# An antibody Fv against a DUF6908 domain

The surface covered by this antibody consisted of several β-strands and their adjoining loops on a DUF6908 domain-containing protein from Gammaproteobacteria. It mixed aromatic and aliphatic side chains with glutamates and arginines. All structures and binding effects described here were computed, and none was tested by experiment.

Target: MKTVFEKNYDLMVKLGIILEDNTVPSYRKSISSGVMDLVVERNELTDGFNDQKCIGFSIAHYFVQCGDLCSDPIMEILYYPDTNMVEAYSFEMSLPPMYEVVYPLPGKVNVKAKKSQNSFLHSWLNNLVAQGHGVKWEDRSAAA

Starting Fv: VH: EVQLQESGPSLVKPSQTLSLTCSVTGDRVLFRDWSWIRKFPGNKLEYMGYITMLGLTNYHPSLKSRISITRDTSKNQHYLQLSSVTTEDTATYYCANVKGDYWGEGTLVTVSA VL: DIVLTQSPATLSVTPGDSVSLSCRASQSVEFDLHWYQQKSHESPRLLIKYVDVRLSGIPSRFSGSGSGTDFTLSINSVETEDFGMYFCQQKNEPPYTFGGGTKLEIK

This is the structural model for those sequences.
Amino acid sequence: MKTVFEKNYDLMVKLGIILEDNTVPSYRKSISSGVMDLVVERNELTDGFNDQKCIGFSIAHYFVQCGDLCSDPIMEILYYPDTNMVEAYSFEMSLPPMYEVVYPLPGKVNVKAKKSQNSFLHSWLNNLVAQGHGVKWEDRSAAA
Amino acid sequence: EVQLQESGPSLVKPSQTLSLTCSVTGDRVLFRDWSWIRKFPGNKLEYMGYITMLGLTNYHPSLKSRISITRDTSKNQHYLQLSSVTTEDTATYYCANVKGDYWGEGTLVTVSA
Amino acid sequence: DIVLTQSPATLSVTPGDSVSLSCRASQSVEFDLHWYQQKSHESPRLLIKYVDVRLSGIPSRFSGSGSGTDFTLSINSVETEDFGMYFCQQKNEPPYTFGGGTKLEIK
């Protein structure tokens, strides 16, 4: 039986967030008609966290409110290439303002946040598949 | 509105340790990745290193033996320490988030006997 | 270390001119190339991330292009507030590095 961490990895690959070569592109935007765009952005490498190779990235829906860029939501994700697992480690929304971290201090874990965020991520990723995300990506300009 | 402010001495003697503080308002230090950058006379920028929201650090290899970047999430600050300074360390020091969309005003540090 | 070479070092123009600033990397940085502006006595300001993604509030006259090793920042119809230094930065691999800069100055 697959864990939620393995199931979320599978959904990330299905959506094209994690590529078949075990990489995450630095920036991509998935477009699907009638729904918010999905923005994927690789962040700083976090190799050595839990003594494992890992790649950090965010996934987000953004909207503009009174001229400000707002999230609904943004989640920070750790990808472990050696074991094909992902976990959420933070959740943030602009409206209402909400922020929660899974690892608030060195060596500490908020177990309730870990369970709830990874469960939410699973539901969210399934919704993204149902919305048709991962098929049409915003074009990146070719090199001159 | 996120604001960053560097603080620390403007003059440091050779062989001493340079210590700078970045105070953050409008955001939480725990929630972001934070970096230090310096600008030498002559407009050369050097990315000194960063600390991630998970507390992991990465340093420029030429500085690795003398640099420390740390944070105190309860004070909402992050810090730079650079030991054994020489006149070659004279620069304007900036704190920024790693994404680069928030920068402090910068502080000039002169290393002189 | 990845070396970023910016050219020209100085670009003298009249407001209204259109310009292109070059940044070349010593090895591929894929799309992890970013552009900063720094005016006199100011901190660097991120203009464009990931080659061509303009930050909120940055005028549409700024645009970026390129990939791999060869990148361009274009400014259509330079305005007086655009004069200053421009730096490219790569974040493809540590240590992250900046180019030497291009000074955009009034002719």
């Amino acid at each position: 039986m697959k864990t939620v961490f393995e199931k979320n990895y599978d959904l990330m690959v299905k959506l094209g967030i994690i590529l078949e070569d075990n990489t995450v592109p630095s920036y991509r935007k998935s477009i699907s008609s009638g729904v918010m765009d999905l923005v994927v952005e690789r962040n700083e490498l976090t190799d050595g966290f839990n003594d494992q190779k890992c790649i950090g990235f965010s996934i987000a829906h953004y909207f503009v409110q009174c001229g400000d860029l707002c999230s609904d939501p943004i989640m920070e994700i750790l990808y472990y290439p050696d074991t094909n697992m992902v976990e959420a480690y933070s959740f943030e929304m602009s409206l209402p303002p909400m922020y929660e971290v899974v690892y608030p201090l060195p060596g500490k874990v908020n177990v309730k946040a870990k369970k709830s965020q990874n469960s939410f991520l699973h539901s969210w990723l399934n919704n993204l598949v149902a919305q048709g995300h991962g098929v049409k990506w915003e074009d990146r300009s070719a090199a001159a | 509105e996120v604001q960053l402010q560097e603080s620390g001495p403007s003059l440091v003697k050779p062989s001493q340790t340079l210590s700078l503080t970045c105070s953050v308002t409008g955001d939480r230090v725990l929630f972001r990745d934070w970096s230090w950058i310096r600008k030498f006379p002559g407009n050369k920028l050097e990315y000194m290193g960063y600390i991630t929201m998970l507390g992991l650090t990465n340093y420029h290899p030429s500085l690795k033996s003398r640099i420390s970047i740390t944070r105190d999430t309860s004070k909402n600050q992050h810090y730079l320490q650079l030991s054994s300074v020489t006149t070659e360390d004279t620069a304007t020091y900036y704190c920024a988030n790693v994404k680069g969309d928030y920068w402090g005003e910068g502080t000039l540090v002169t290393v002189s006997a | 270390d990845i070396v970023l070479t910016q050219s020209p070092a100085t670009l003298s123009v009249t407001p209204g001119d259109s310009v292109s600033l070059s940044c070349r990397a010593s090895q591929s940085v894929e799309f992890d190339l970013h552009w900063y502006q720094q005016k006199s006595h100011e901190s660097p300001r991120l203009l464009i991330k990931y080659v061509d993604v303009r930050l909120s509030g940055i005028p549409s006259r700024f645009s970026g292009s390129g990939s791999g090793t060869d990148f361009t920042l274009s400014i259509n119809s330079v305005e007086t507030e655009d004069f200053g230094m421009y730096f490219c930065q790569q974040k493809n691999e540590p240590p992250y590095t900046f180019g030497g800069g291009t000074k955009l100055e009034i002719k």

Binder residues are labelled heavy or light and numbered sequentially along each chain, not by an antibody convention. All other residues belong to the target. Each round mutated the incumbent, the best design up to that point.

## Round 1

Heavy R32Y/light Y96R was predicted to bind far worse than the incumbent, the starting Fv. Heavy R32 in CDR-H1 had formed a salt bridge with target E92, while light Y96 in CDR-L3 had hydrogen-bonded to E44 and rested against it. The variant could not be placed reliably on the target. Tyrosine cannot supply the lost charge, but either mutation could have been responsible.

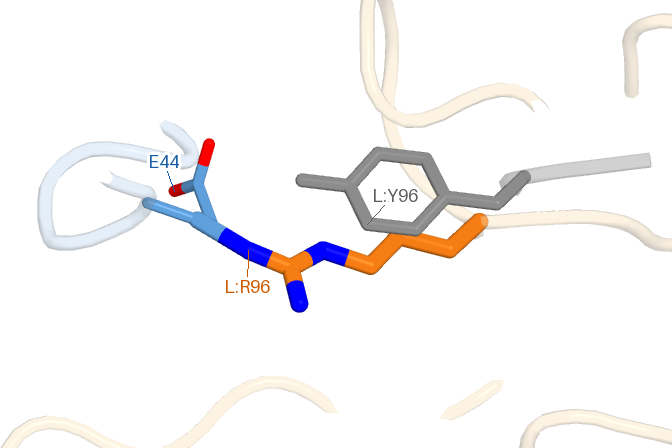
Light Y96R near target E44, with the old side chain gray, the new one orange and target residues blue. Only one of the repeated predictions is pictured each time, with dashes for its possible hydrogen bonds; some don't hold up in repeat predictions, and the text doesn't count them.

## Round 2

Heavy F31W/light V51I was likely a large setback. The tryptophan in CDR-H1 lay against target Y99 and V101, as phenylalanine had, and light position 51 still only grazed R140. Light S56 reached L69, but heavy L54 lost Y103 and heavy L56 lost F49. The larger ring may have disturbed neighbouring packing, although its effect was not isolated.

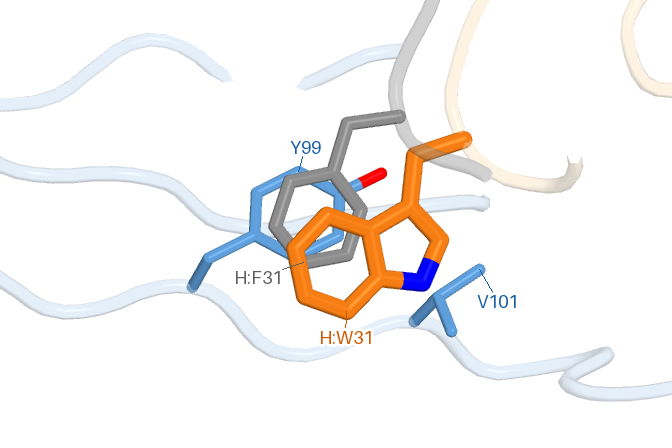
Heavy F31W beside target Y99 and V101.

## Round 3

Light F31T gave a far poorer predicted interface than the incumbent. The phenylalanine in CDR-L1 had lain against target R140, and with threonine no dependable binding mode emerged. This single change suggested that the site needed a broad side chain, able to cover an arginine in a way that a short, polar one cannot.

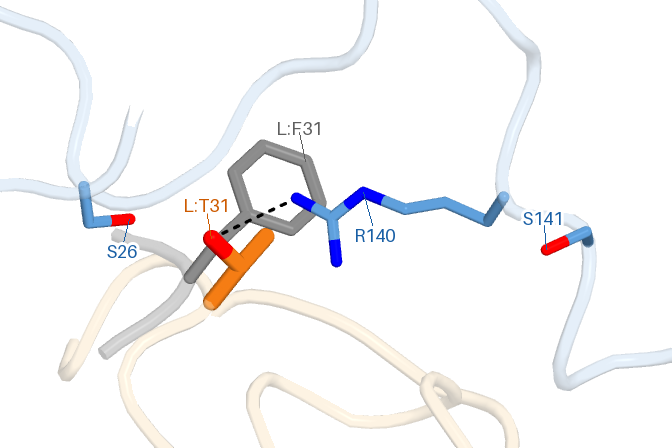
Light F31T with target S26, R140 and S141.

## Round 4

Light D52T was computed to destabilize binding. The aspartate in CDR-L2 had made a salt bridge with target R140, which threonine scarcely reached. Light Y50 also lost its backbone hydrogen bond with R140, and heavy L54 lost Y103. The negative charge probably helped to hold this arginine against the light chain.

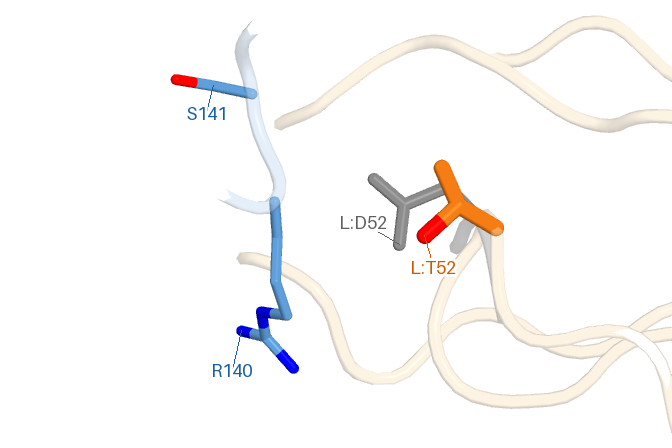
Light D52T near target R140 and S141.

## Round 5

Heavy Y50F/light F31N/light Y50S was predicted to reduce affinity sharply. Heavy Y50 had contacted target E44, and light F31 had covered R140. Light Y50 in CDR-L2 had packed against S26, Y27 and E41 and hydrogen-bonded with E41 and R140. The modelled complex became uncertain. Removing two light-chain rings was a plausible cause, and shrinking light F31 alone had already proved costly.

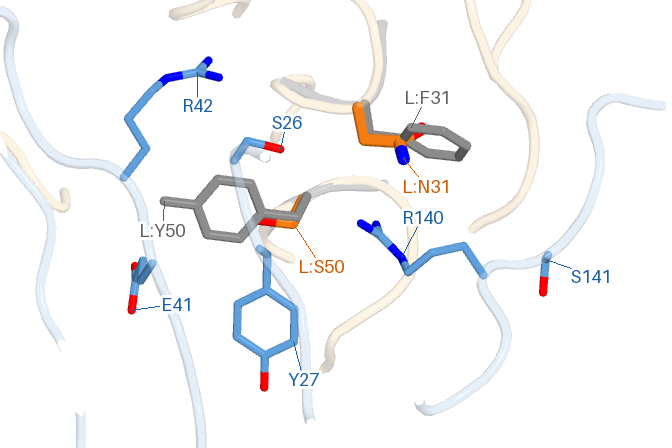
Light Y50S and F31N, overlaid on the earlier pose, with target S26, Y27, E41, R42, R140 and S141.

## Round 6

With heavy L30I/T52S, predicted engagement of the target improved, and this variant became the incumbent. In CDR-H1, leucine had touched target P104, whereas isoleucine reached both P104 and V101. In CDR-H2, position 52 merely exchanged a glancing contact with T46 for one with L45. The added nonpolar packing of the β-branched isoleucine was the likelier explanation, though neither mutation was tested alone.

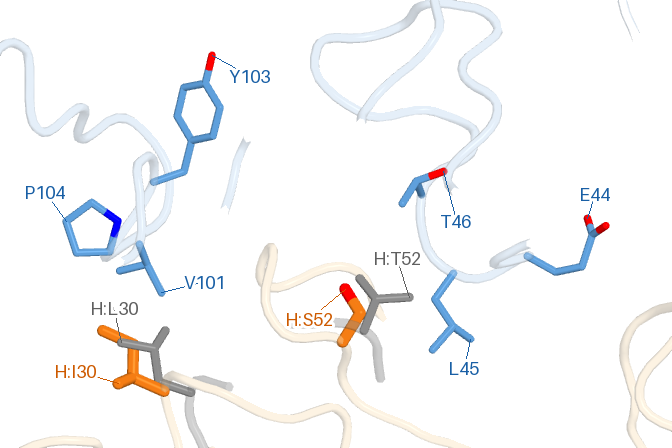
Heavy L30I and T52S with target E44, L45, T46, V101, Y103 and P104.

## Round 7

Heavy Y50N/S52T/L56T was expected to bind worse than the incumbent. Of these CDR-H2 residues, the tyrosine had rested on target L45 and the leucine on T46 and F49. Now heavy N50 hydrogen-bonded to E44, heavy T52 leaned on E44, and heavy T56 hydrogen-bonded to T46. The Fv shifted, gaining backbone hydrogen bonds with Y89 but losing packing on L45 and Y103. The new polar contacts apparently did not repay the lost nonpolar ones.

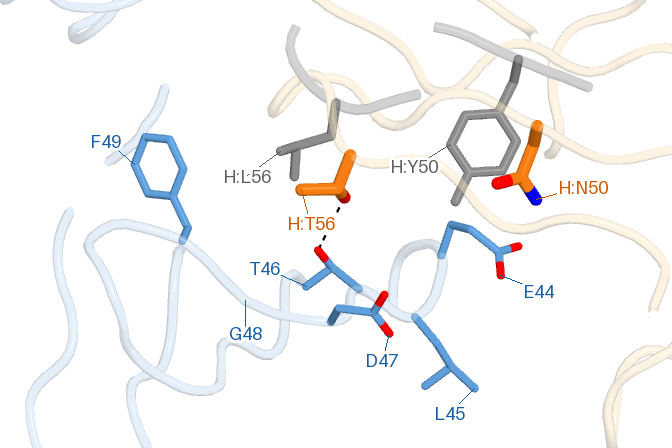
Heavy L56T and Y50N along target E44 through F49.

## Round 8

Heavy F31S/L54E was likely a major step backward. Heavy F31 had covered target Y99 and V101, and heavy L54 in CDR-H2 had nestled among T46, F49, Y89 and Y103. No credible pose remained. Both mutations removed hydrophobic surface, and burying a glutamate among aromatic rings would carry a high desolvation cost.

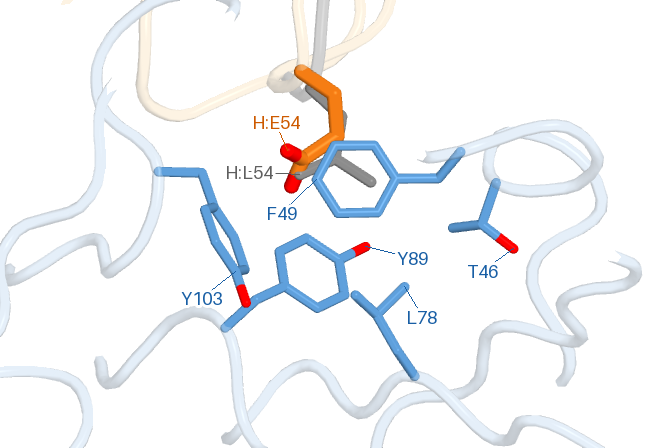
Heavy L54E, overlaid on the earlier pose, among target T46, F49, L78, Y89 and Y103.

## Round 9

Heavy Y50F/heavy L56E/light Y50R gave a much weaker predicted interface than the incumbent. The original residues had contacted target L45, the T46 and F49 pair, and the S26, Y27 and E41 patch, respectively. The variant had no well-defined placement. Although arginine could in principle pair with E41, it would also bring positive charge near R42 and R140. The three effects could not be separated.

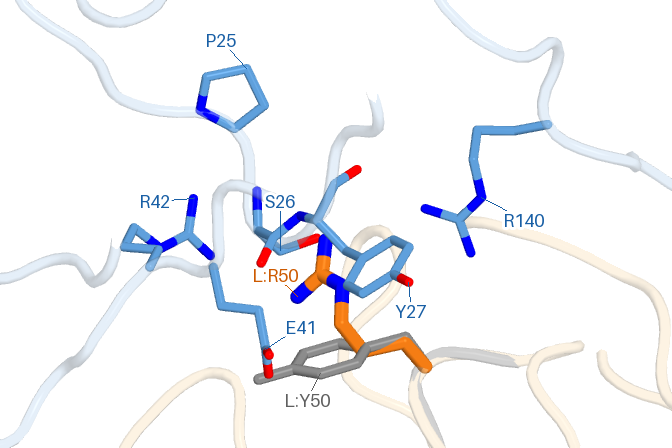
Light Y50R, overlaid on the earlier pose, with target P25, S26, Y27, E41, R42 and R140.

## Round 10

Heavy S52T/L56T/V98S was computed to stabilize binding and became the incumbent. The restored heavy T52 packed against target T46, and heavy T56 kept T46 while giving up F49. In CDR-H3, heavy S98 lay against E44, where valine had touched L45. Heavy D33 gained a hydrogen bond to the E44 backbone and heavy I30 a backbone hydrogen bond with Y89. These came with lost packing on L45 and Y103, and heavy D27 drew near the like-charged E92.

Both threonines had also appeared in round 7, so the difference lay in keeping heavy Y50, introducing heavy S98, or both. A small polar residue plausibly suited the surroundings of E44.

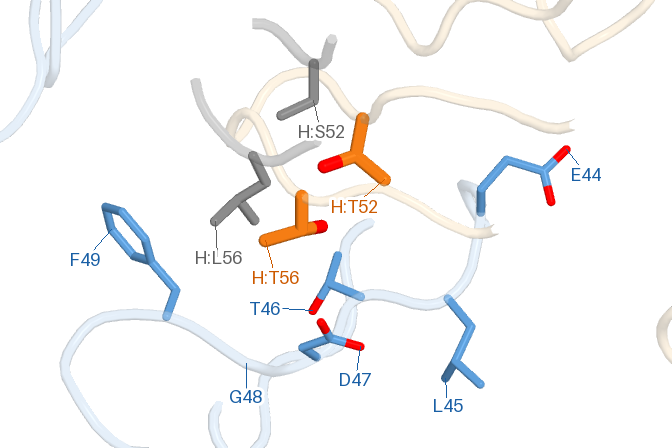
Heavy L56T and S52T along target E44 through F49.

## Round 11

Heavy I30M/D33K/T52Y was predicted to lower affinity greatly. Heavy I30 had contacted target Y89, V101 and P104, heavy D33 had bonded to the E44 backbone, and heavy T52 had rested on T46. The model no longer settled on a trustworthy complex. Lysine might have seemed a natural partner for E44, but all three replacements were longer and may have crowded a close-fitting region.

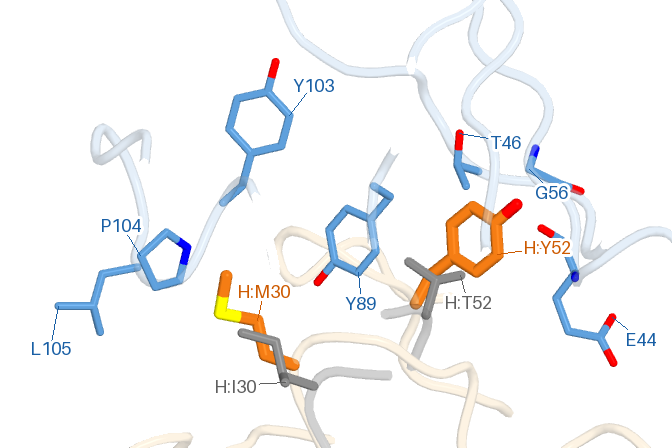
Heavy T52Y and I30M, overlaid on the earlier pose, with target E44, T46, G56, Y89, Y103, P104 and L105.

## Round 12

Heavy F31M improved predicted engagement and was carried forward. Phenylalanine had by then spread across target S90, E92, Y99, E100 and V101, and methionine kept all of these except E100. Heavy R28 gained a hydrogen bond to Y99, while heavy K99 lost one to S58. The gain from this lone mutation suggested that a flexible nonpolar chain fitted the strand surface better than a rigid ring.

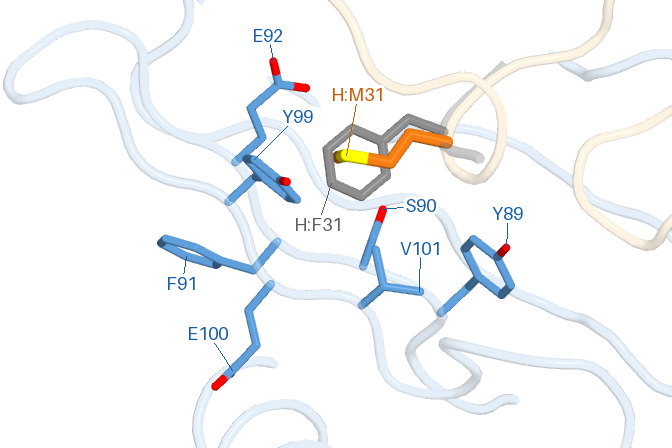
Heavy F31M against target Y89 through E92 and Y99 through V101.

## Round 13

Heavy M31F/heavy T56K/light R54L was predicted to bind worse than the incumbent. The returning phenylalanine regained target E100 but lost E92. Heavy K56 packed on T46, which threonine had only brushed, while heavy T52 lost that contact and heavy I30 gained P104. Light position 54 made no lasting contact before or after. Undoing the methionine probably accounted for at least part of the decline.

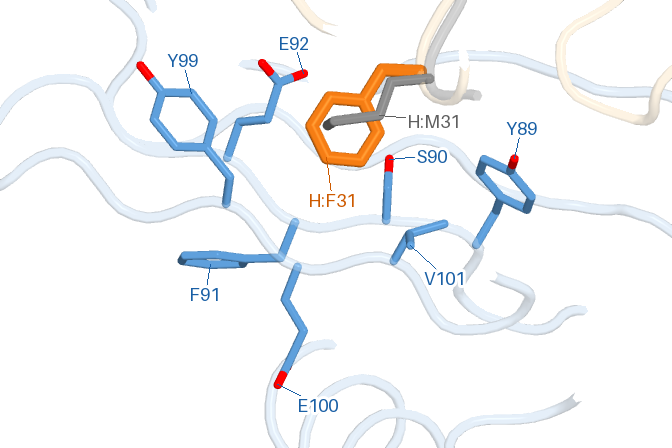
Heavy M31F against target Y89 through E92 and Y99 through V101.

## Round 14

Light Y96H was likely a wash, and the incumbent kept its tyrosine. Histidine preserved both the hydrogen bond and the packing with target E44. Light P94 gained contact with L45, while light K91 lost its salt bridge to E44. Either ring appeared adequate, presumably because both can donate a hydrogen bond to a carboxylate.

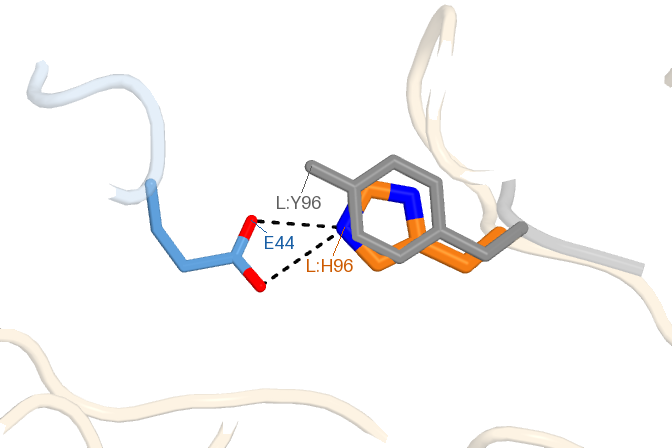
Light Y96H beside target E44.

## Round 15

Heavy Y50R/light Y50H/light K91Q gave a poorer predicted interface than the incumbent. Heavy R50 kept the tyrosine's contacts with target E44 and the L45 backbone and added a salt bridge to E44, while light Q91 in CDR-L3 forfeited the lysine's bridge to the same residue. Light H50 still hydrogen-bonded to E41 but no longer packed against it. Despite new light-chain hydrogen bonds with R140 and S141, heavy D33 lost E44 and heavy M31 lost V101. Relocating the positive charge may have unsettled the network around E44.

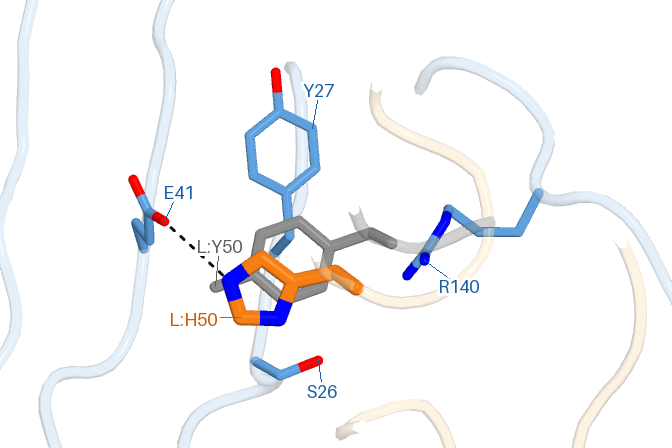
Light Y50H with target S26, Y27, E41 and R140.

## Round 16

Heavy M31F/heavy D33S/light F31T was computed to destabilize binding severely. Heavy F31 reached target Y99 and V101 but missed methionine's contacts with S90 and E92. Heavy S33 hydrogen-bonded to E44 itself, where aspartate had bound its backbone. Light T31 only skimmed S26 and R140, whereas the ring had covered S141 and A142. Earlier single changes had favored heavy M31 and light F31, so the serine's share was unclear.

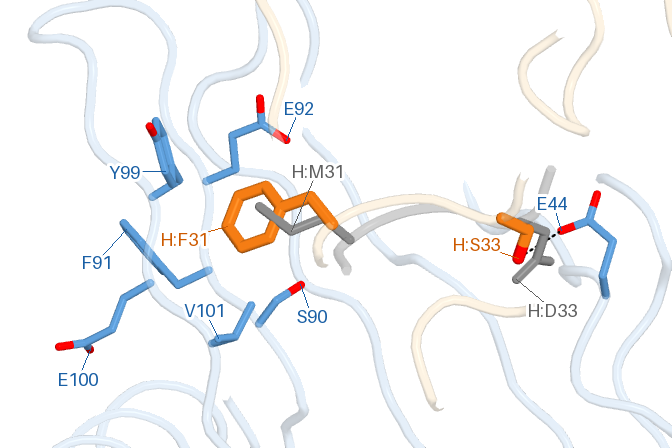
Heavy M31F and D33S with target E44, S90 through E92 and Y99 through V101.

## Round 17

Heavy M31F/D33S/T56K was predicted to reduce affinity markedly. Phenylalanine again missed target S90 and E92, and lysine again lay on T46. Heavy S33 hydrogen-bonded to E44 but lost the aspartate's backbone bond and packing. Round 13 had shared the other two mutations and suffered less, which implicated D33S, though that variant had also carried light R54L. Despite its like charge, aspartate seemed the better partner for this loop.

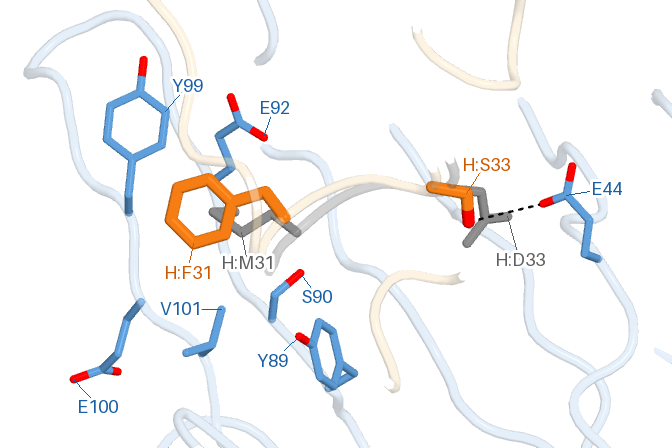
Heavy M31F and D33S with target E44, Y89, S90, E92 and Y99 through V101.

## The final design

The best design was that of round 12, which carried heavy L30I/F31M/L56T/V98S. Its interface was modelled with confidence, and it was predicted to bind far better than the starting Fv.

Final Fv: VH: EVQLQESGPSLVKPSQTLSLTCSVTGDRVIMRDWSWIRKFPGNKLEYMGYITMLGTTNYHPSLKSRISITRDTSKNQHYLQLSSVTTEDTATYYCANSKGDYWGEGTLVTVSA VL: DIVLTQSPATLSVTPGDSVSLSCRASQSVEFDLHWYQQKSHESPRLLIKYVDVRLSGIPSRFSGSGSGTDFTLSINSVETEDFGMYFCQQKNEPPYTFGGGTKLEIK

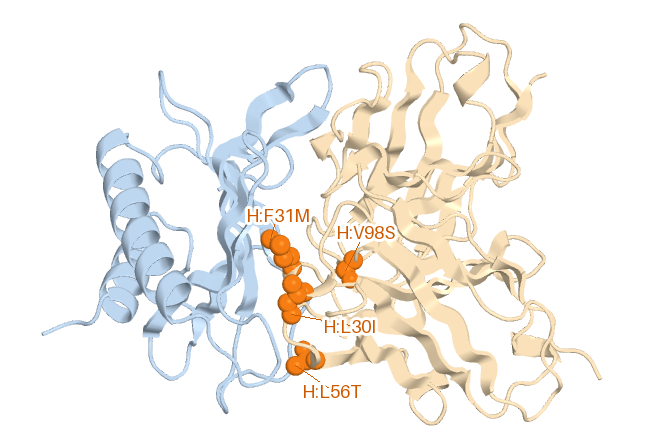
The final complex, with the target pale blue, the binder pale orange and the side chains that differ from the start as orange spheres.

## What the target asked of a binder

On the strands bearing target Y89, Y99 and V101, the predictions favored medium-sized nonpolar side chains. Methionine was preferred to phenylalanine at heavy 31, flanked by heavy I30, with heavy M53 on Y89 and heavy L54 against F49, L78 and Y89. Heavy R32 paired with E92.

Around target E44, they favored a hydrogen-bonding network of heavy D33, heavy Y50 and a donor ring, tyrosine or histidine, at light 96, with light K91 supplying a countercharge. Small polar residues at heavy 52, 56 and 98 suited this loop, although the evidence came from combined mutations.

On the light-chain side, they favored a large ring at light 31 and an acid at light 52 facing target R140, both supported by single mutations. Light Y50 covered S26, Y27 and E41, while light D32 and K49 paired with R42 and E41.

The predictions argued against shrinking light F31 or neutralizing light D52. More tentatively, they disfavored tryptophan or serine at heavy 31, a charge at heavy 54, and replacing heavy D33 or either Y50. Adding positive residues near E44 simply because it was acidic brought no predicted gain in any combination tried.